The binder, an antibody Fv, covers a small patch near the N-terminus of an HU family DNA-binding protein from Sphingomonadales, mainly parts of two helices and the loop between them.

Target: MNKNDLISAVADASGLSKADATKAVEAVFDSVSAALAKGDEVRLVGFGTFSVAKRKASTGRNPRTGEPMSIKASAQPKFKAGKGLKDAVN

Starting design: VH: EVQLVQSGAEVKKPGSSVKVSCKASGGTSILYSFSWVRQAPGQGLEWMGGIITKLGTINYAQKFQGRVTITADESTSTAYMELSSLRSEDTAVYYCARRDPTNPAKSKGSWGQGTLVTVSS VL: NFMLTQPHSVSESPGKTVTISCTRSSGSIDDHSVYWYQQRPGSAPTTVIYRDDKRPSGVPDRFSGSIDSSSNSASLTISGLKTEDEADYYCQSREGGSRILVFGGGTKLTVL

A model of the two together, with the target as the first chain:
């Protein structure tokens, strides 16, 4: 199932046109992306949670040389499936 | 596989009403779109109305507005169509049909067997 | 509201290919999914194409659906025609912005 197939399924289920379903589906993904960019979670009861895992910048030691080194900050989007989604696939 | 089983044939007098049922087999909830479609003898398929269960939206073809009532009972997985003020031209086979947008690959068997309603004096 | 216009009948020989058209009178064919139904004599209809070009389980791959935006139409194509394909075929689509469904007038396919 690709994005167009998903849009068509949403249109059929909701009675929206494909044009309006496209706007709705894209707005969902854009809203999730925007929330995560602000550091917010998106918690969808019965489905799952979108979040960002962050690693803070820090200072460590090179284990081979013993010299100080910087550890770069990073951010990774994460999804954790909820019970409803896990049950649907089992 | 989900099967749709309709109530039996009926003979009605003009001016009366009929209520046809459509049960989804296997205890499956009627969570998806239902349509009621009729076919007069020798004629094509005619959409009467439908319900989008997830939205709770009920829609009727203009021709039947005011005479048709479509309802559903989630606890029994059954949809109903009631047609009032029957006339002889309402003699037809009445079908229920189900669209499953989440599993449309199984849509081939999503029509009921049909219910013949004969309106005669 | 809108109409879906189909040819009244089409015929072709076994093993050949037939195409049944479905032309939308107003609004865009692209905005709403087109479904195709097969009805053999004395039987309930069955779905042979859903969402423009998809086949349900058990429908042979010789059945295909397509959309032509330029002619505002959908088509059902049946290749390798068999005698059991002799049936009535109906297209269906939704009215734009509303949740009203409309059937085409139906096409009788004869396989000679």
């Amino acid at each position: 199932m690709n994005k167009n197939d998903l849009i068509s399924a949403v249109a059929d289920a909701s009675g929206l046109s494909k044009a309006d379903a496209t706007k709705a589906v894209e707005a969902v993904f854009d809203s999730v992306s925007a929330a995560l960019a602000k550091g917010d979670e998106v918690r969808l009861v019965g489905f799952g949670t979108f979040s960002v895992a962050k690693r803070k910048a820090s200072t460590g030691r090179n284990p081979r040389t013993g010299e100080p080194m910087s550890i770069k900050a990073s951010a990774q989007p994460k999804f954790k499936a909820g019970k409803g989604l896990k049950d649907a696939v089992n | 596989e989900v099967q749709l089983v309709q109530s039996g044939a009926e003979v009605k007098k003009p001016g009366s009403s009929v209520k046809v049922s459509c049960k989804a087999s296997g205890g499956t909830s009627i969570l998806y779109s239902f349509s009621w479609v009729r076919q007069a003898p020798g004629q094509g398929l005619e959409w009467m109305g439908g319900i989008i269960t997830k939205l709770g939206t009920i829609n009727y073809a203009q021709k039947f507005q005011g005479r048709v009532t479509i309802t559903a009972d989630e606890s029994t997985s059954t949809a109903y169509m009631e047609l009032s003020s029957l006339r002889s031209e309402d003699t037809a086979v009445y079908y229920c049909a189900r669209r499953d947008p989440t599993n449309p690959a199984k849509s081939k068997g999503s029509w009921g067997q049909g219910t013949l309603v004969t309106v005669s004096s | 509201n809108f109409m879906l216009t189909q040819p009244h009948s089409v015929s072709e020989s076994p093993g050949k290919t037939v195409t049944i058209s479905c032309t939308r009178s107003s609004g865009s064919i692209d905005d709403h999914s087109v479904y195709w139904y097969q009805q053999r004599p004395g039987s309930a209809p069955t779905t042979v194409i859903y969402r423009d070009d998809k086949r349900p389980s058990g429908v042979p791959d010789r059945f295909s659906g397509s959309i032509d935006s330029s002619s505002n139409s959908a088509s059902l194509t049946i290749s390798g025609l068999k005698t059991e394909d002799e049936a009535d075929y109906y297209c269906q689509s939704r009215e734009g912005g509303s949740r009203i469904l409309v059937f085409g007038g139906g096409t009788k396919l004869t396989v000679l």

Every structure and outcome here is computed, and none has been measured. Binder residues are marked HC (heavy chain) or LC (light chain) and numbered sequentially along each chain; unmarked residues are the target's. Each candidate is built on the incumbent, the best design so far, and its substitutions carry forward only if it takes that place.

## Candidate 1

LC R94, in CDR-L3, rests against target G15 in the loop. What does LC R94K do?

Prediction: Computed binding is about unchanged. Lysine hydrogen-bonds to the backbone of A11 and D12 and forms a salt bridge with D12, perhaps offsetting the lost packing.

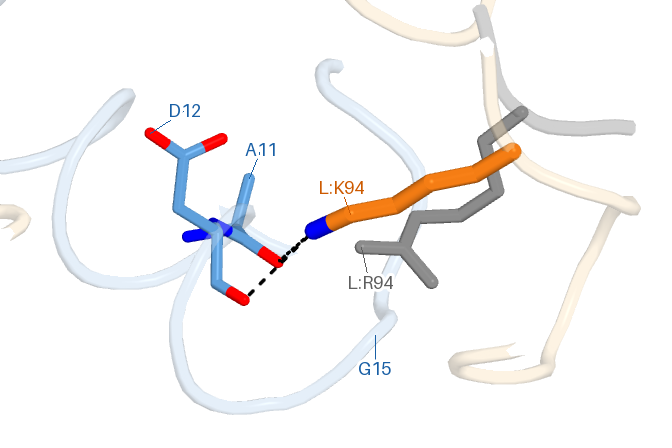
LC R94K near A11, D12 and G15, with the old side chain gray, the new one orange and target residues blue. In every panel, a dashed line is a polar contact in that particular model; some don't hold up in repeat predictions, and the text doesn't count them.

## Candidate 2

In CDR-L2, LC R51 lies against the target's helical S8 and A9. How does LC R51S fare?

Prediction: It is predicted to bind worse. No reliable pose emerges, so it is only an inference that serine is too short to cover the helix.

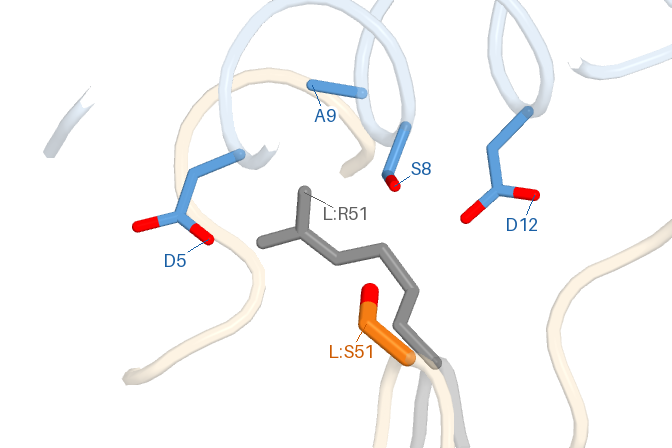
LC R51S with target D5, S8, A9 and D12.

## Candidate 3

What if the same arginine, on S8 and A9, is replaced through LC R51M?

Prediction: Computed binding holds steady. Methionine settles against D5 and S8, suggesting that packing matters more here than charge.

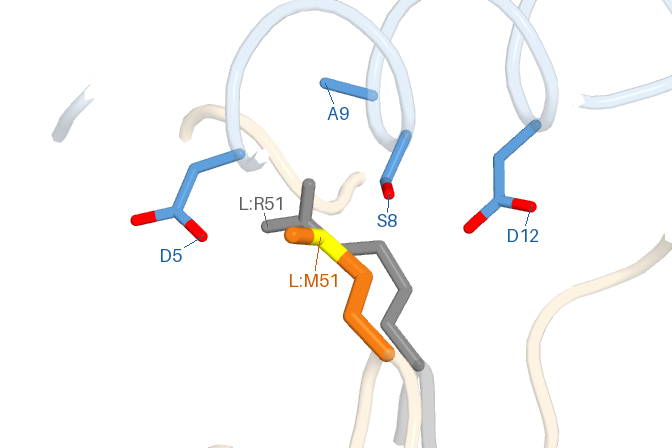
LC R51M with target D5, S8, A9 and D12.

## Candidate 4

In CDR-L1, LC D30 grazes target K18, and LC S33 grazes D12 and K18. What follows from LC D30Q with LC S33D?

Prediction: Computed binding goes up, and both substitutions enter the incumbent. LC D33 packs against K18 and forms a salt bridge, probably outweighing its closeness to the like-charged D12, while LC Q30 stays peripheral. LC R94 gains hydrogen bonds to the backbone of A11, G15 and L16, and LC Y35 loses its bond to D12. This candidate alone cannot divide the credit.

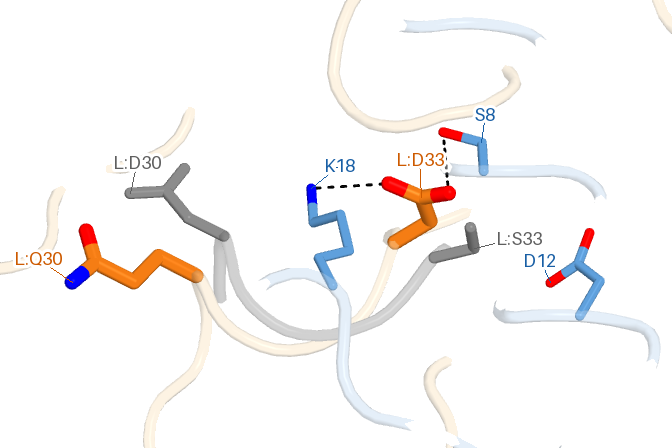
LC S33D and LC D30Q with target S8, D12 and K18.

## Candidate 5

HC L31, in CDR-H1, only brushes target A13. Does HC L31M matter?

Prediction: The candidate is predicted to bind about as well. Methionine finds no lasting contact, so this position probably contributes little.

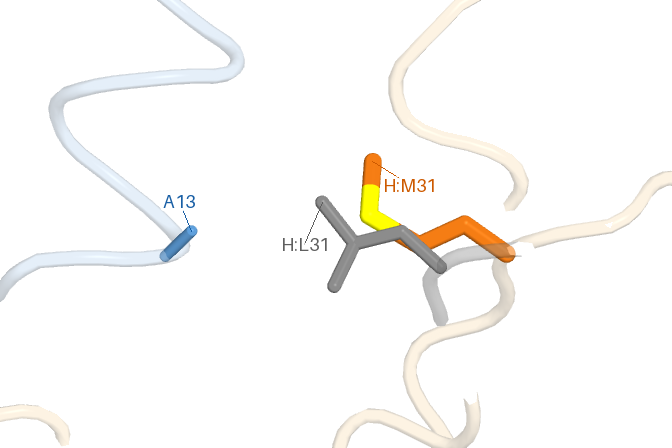
HC L31M with target A13.

## Candidate 6

HC I30 just reaches target A88, while HC T102, in CDR-H3, sits against M1. What about HC I30L plus HC T102I?

Prediction: Computed binding stays level. HC L30 has no stable contact, and HC I102 still meets M1, plausibly because isoleucine shares threonine's branched shape.

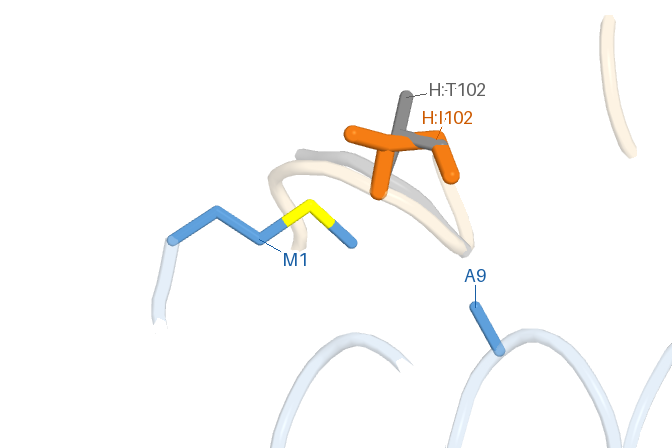
HC T102I with target M1 and A9.

## Candidate 7

HC I52, in CDR-H2, leans on target A13. What comes of swapping in its isomer, HC I52L?

Prediction: This candidate is predicted to bind better and becomes the incumbent. Leucine still meets A13, while LC R99 trades a backbone hydrogen bond at S14 for one at D12. The different branching may let neighbouring side chains settle more favorably.

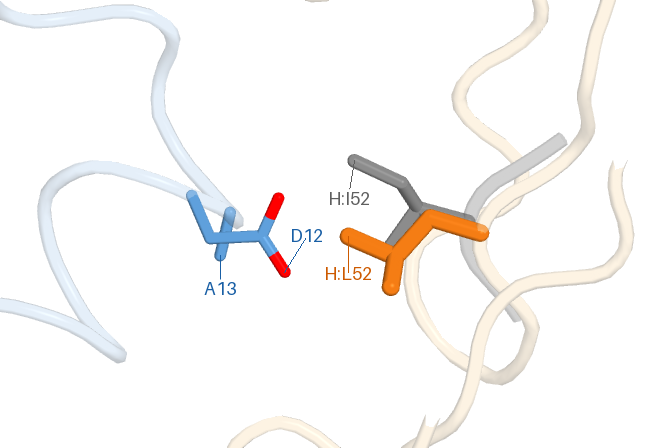
HC I52L with target D12 and A13.

## Candidate 8

LC R94 now hydrogen-bonds to the target backbone at A11, G15 and L16 and rests on G15. What is the effect of LC R94A?

Prediction: Computed binding goes down. Alanine makes no lasting contact, and HC L52, LC H32 and LC R99 also lose interactions. New contacts from HC L55, HC P101 and LC S98 apparently cannot replace a long hydrogen-bond donor.

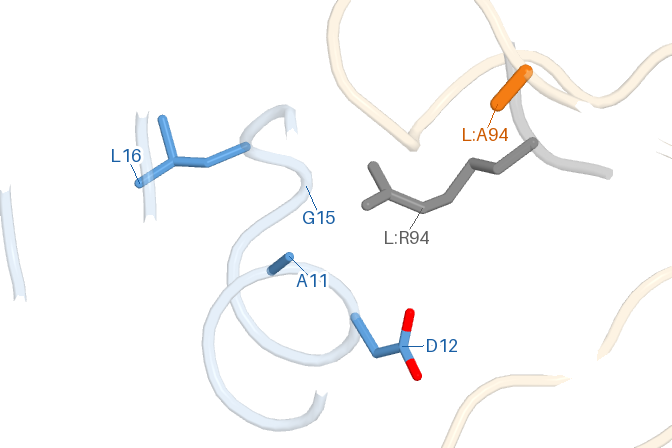
LC R94A with target A11, D12, G15 and L16.

## Candidate 9

LC R94 holds that same backbone, and LC R99, also in CDR-L3, bonds to the backbone of D12 and A13. How do LC R94S and LC R99N fare together?

Prediction: The pair is predicted to bind worse. LC S94 has no steady partner, LC N99 rests on G15, and HC P101 replaces HC L52 against A13. Lost backbone bonds are the likely cause, though neither substitution is isolated.

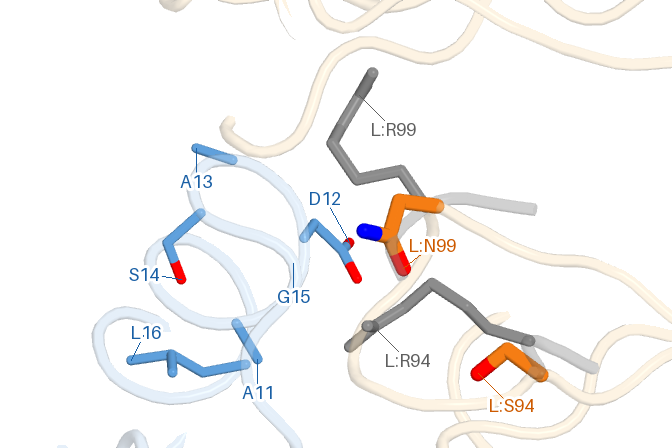
LC R94S and LC R99N with target A11 through L16.

## Candidate 10

HC R99, in CDR-H3, forms a salt bridge with target D12, and LC R51 contacts S8. What happens with HC R99I and LC R51Y?

Prediction: Computed binding goes down sharply, and no dependable pose is found. Losing the salt bridge, crowding the helix with a bulky ring, or both could be responsible.

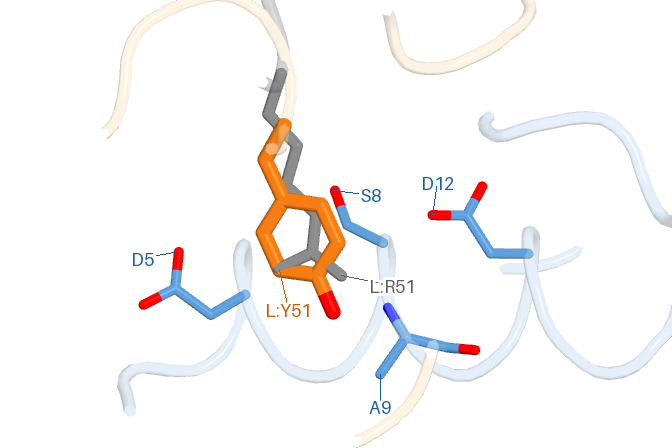
LC R51Y with target D5, S8, A9 and D12.

## Candidate 11

LC D33 lies against target K18 and pairs with its charge. What does the neutral amide of LC D33Q do?

Prediction: It is predicted to bind worse. Glutamine keeps the packing and hydrogen-bonds to D12, which LC Y35 and LC R94 now also engage. The missing K18 salt bridge seems to be worth more than these additions.

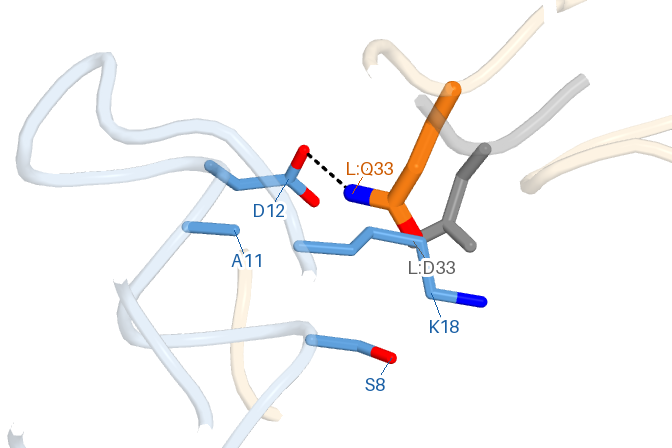
LC D33Q with target S8, A11, D12 and K18.

## Candidate 12

LC S98 shares a backbone hydrogen bond with target G15, and LC R99 bonds to the backbone of D12 and A13. What results from LC S98K with LC R99T?

Prediction: Computed binding goes down. Both new residues merely skim the target. The lost hydrogen bonds probably explain this, with each substitution's share unknown.

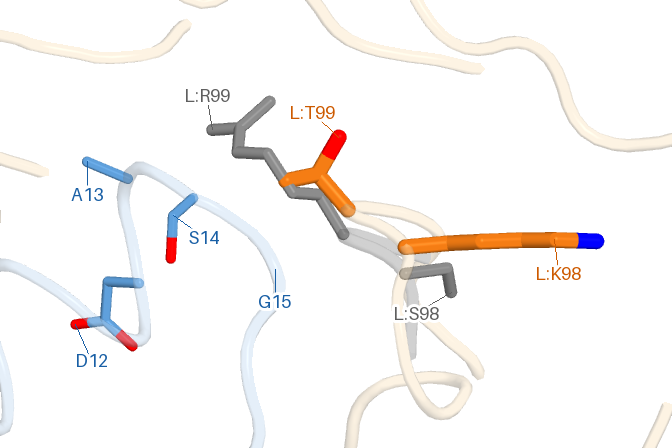
LC R99T and LC S98K with target D12 through G15.

## Candidate 13

LC G97, in CDR-L3, lightly touches target G15. Does adding a methyl group, LC G97A, change anything?

Prediction: The candidate is predicted to bind worse. Alanine touches G15 just as lightly, so contacts do not explain it; the binder's loop may need glycine's backbone freedom.

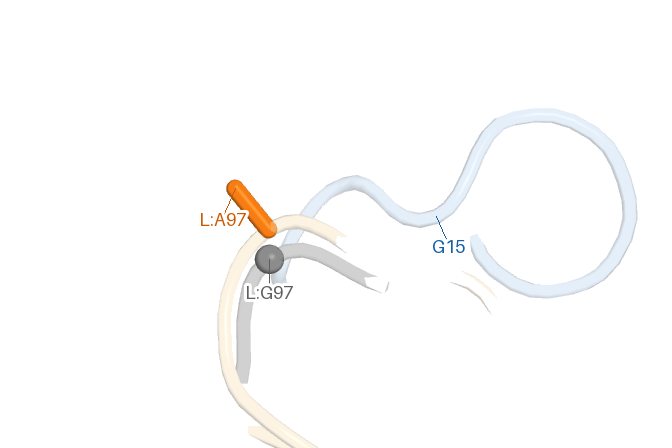
LC G97A with target G15.

## Candidate 14

HC P101, in CDR-H3, currently rests on target A9. How does HC P101L compare?

Prediction: Computed binding goes up, making this the incumbent. Leucine covers D12 and A13, and LC R99 gains a salt bridge with D12. The larger nonpolar side chain may fill this space better and help position the charge pair.

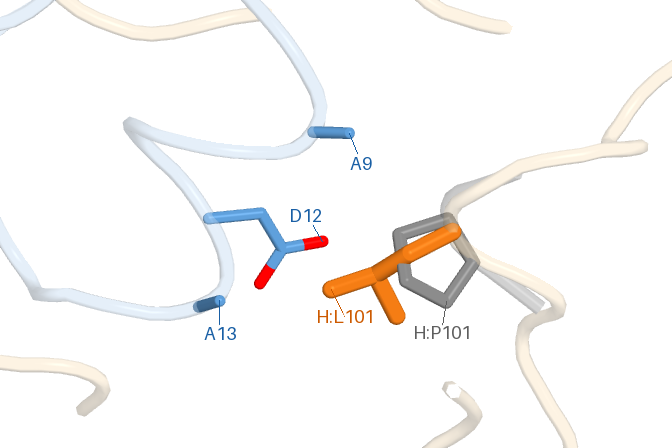
HC P101L with target A9, D12 and A13.

## Candidate 15

LC R99 now engages both the charge and backbone of target D12 and lies against A13. What does LC R99N do alone?

Prediction: It is predicted to bind worse. Asparagine keeps only the backbone bond, HC R99 loses its salt bridge, and LC D33 sits close to the like-charged D12. LC R51 pairs with D12 instead, apparently without making up the loss.

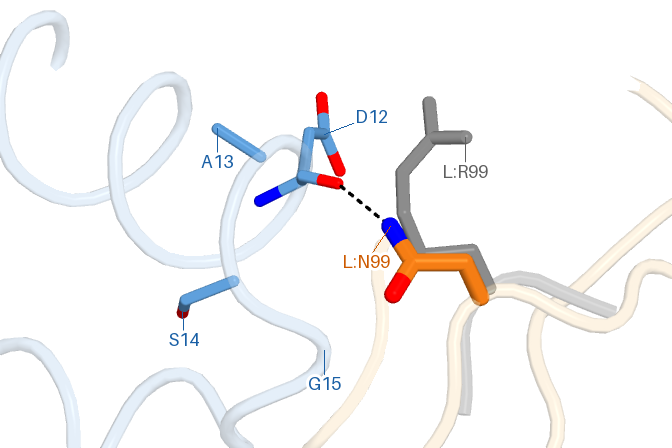
LC R99N with target D12 through G15.

## Candidate 16

HC T102 sits against target M1, and LC G97 grazes G15. What about HC T102D with LC G97P?

Prediction: Computed binding goes down. HC D102 scarcely reaches M1 and LC P97 still grazes G15, though LC R99 gains packing there. A charge beside methionine, a stiffened loop, or both may be at fault.

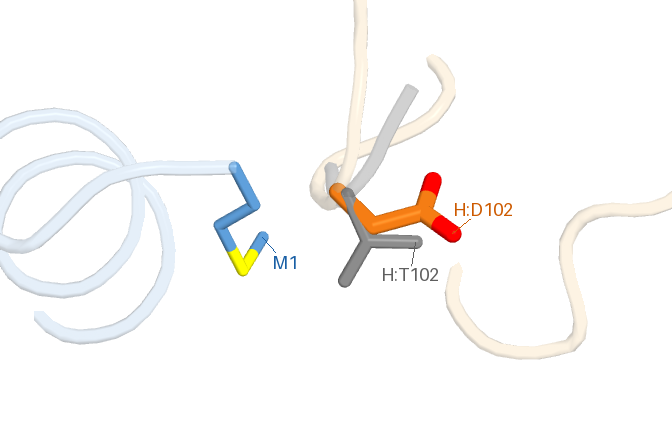
HC T102D with target M1.

## Candidate 17

LC R51 lies against target S8. How does LC R51H fare?

Prediction: Computed binding is essentially the same, so arginine stays. Histidine also covers S8, consistent with a need for some bulk rather than a full charge.

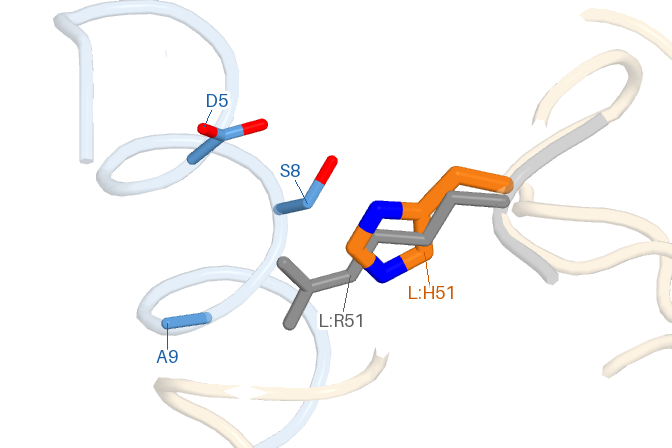
LC R51H with target D5, S8 and A9.

## Candidate 18

HC L101 covers target D12 and A13. What follows from the small, polar replacement HC L101S?

Prediction: The candidate is predicted to bind worse. Serine only brushes A9, and LC R99 loses its D12 salt bridge, supporting the idea that leucine both packs and steadies that pair.

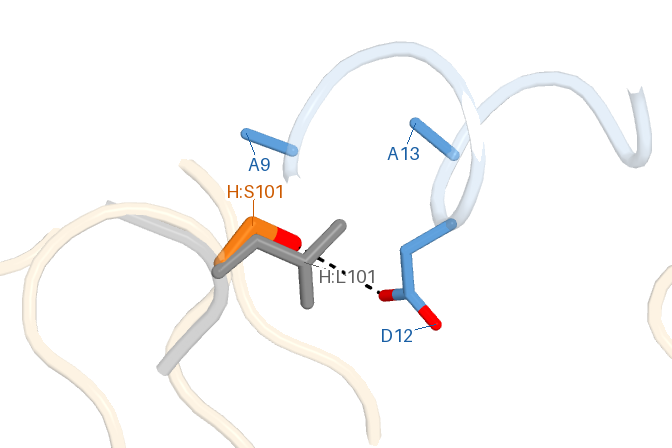
HC L101S with target A9, D12 and A13.

## The resulting design

The best overall is candidate 14, carrying HC I52L, HC P101L, LC D30Q and LC S33D. It is predicted to bind far better than the start, with moderate confidence in the modelled interface.

Final design: VH: EVQLVQSGAEVKKPGSSVKVSCKASGGTSILYSFSWVRQAPGQGLEWMGGILTKLGTINYAQKFQGRVTITADESTSTAYMELSSLRSEDTAVYYCARRDLTNPAKSKGSWGQGTLVTVSS VL: NFMLTQPHSVSESPGKTVTISCTRSSGSIQDHDVYWYQQRPGSAPTTVIYRDDKRPSGVPDRFSGSIDSSSNSASLTISGLKTEDEADYYCQSREGGSRILVFGGGTKLTVL

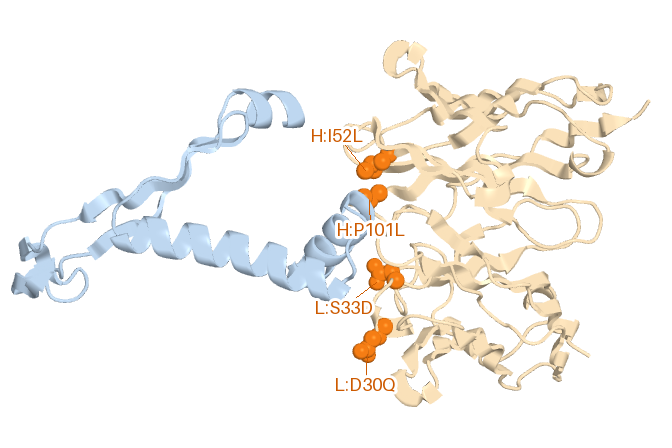
The whole final complex, with the target pale blue, the binder pale orange and side chains that differ from the start as orange spheres.

## What this target wants

The predictions favor complementary charges: arginines at HC 99 and LC 99 around target D12, and aspartate at LC 33 joining LC D52 at K18. The exposed backbone from A11 to L16 suits a long, positive donor at LC 94, where lysine matches arginine in the starting design. Leucines at HC 52 and HC 101 are favored over A13.

There is latitude at LC 51, where arginine, methionine and histidine all cover S8, and at HC 102, where threonine or isoleucine meets M1. The predictions argue against small side chains at LC 51, LC 94, LC 99 and HC 101, against neutralizing LC D33, and against replacing LC G97, however slight its contact appears.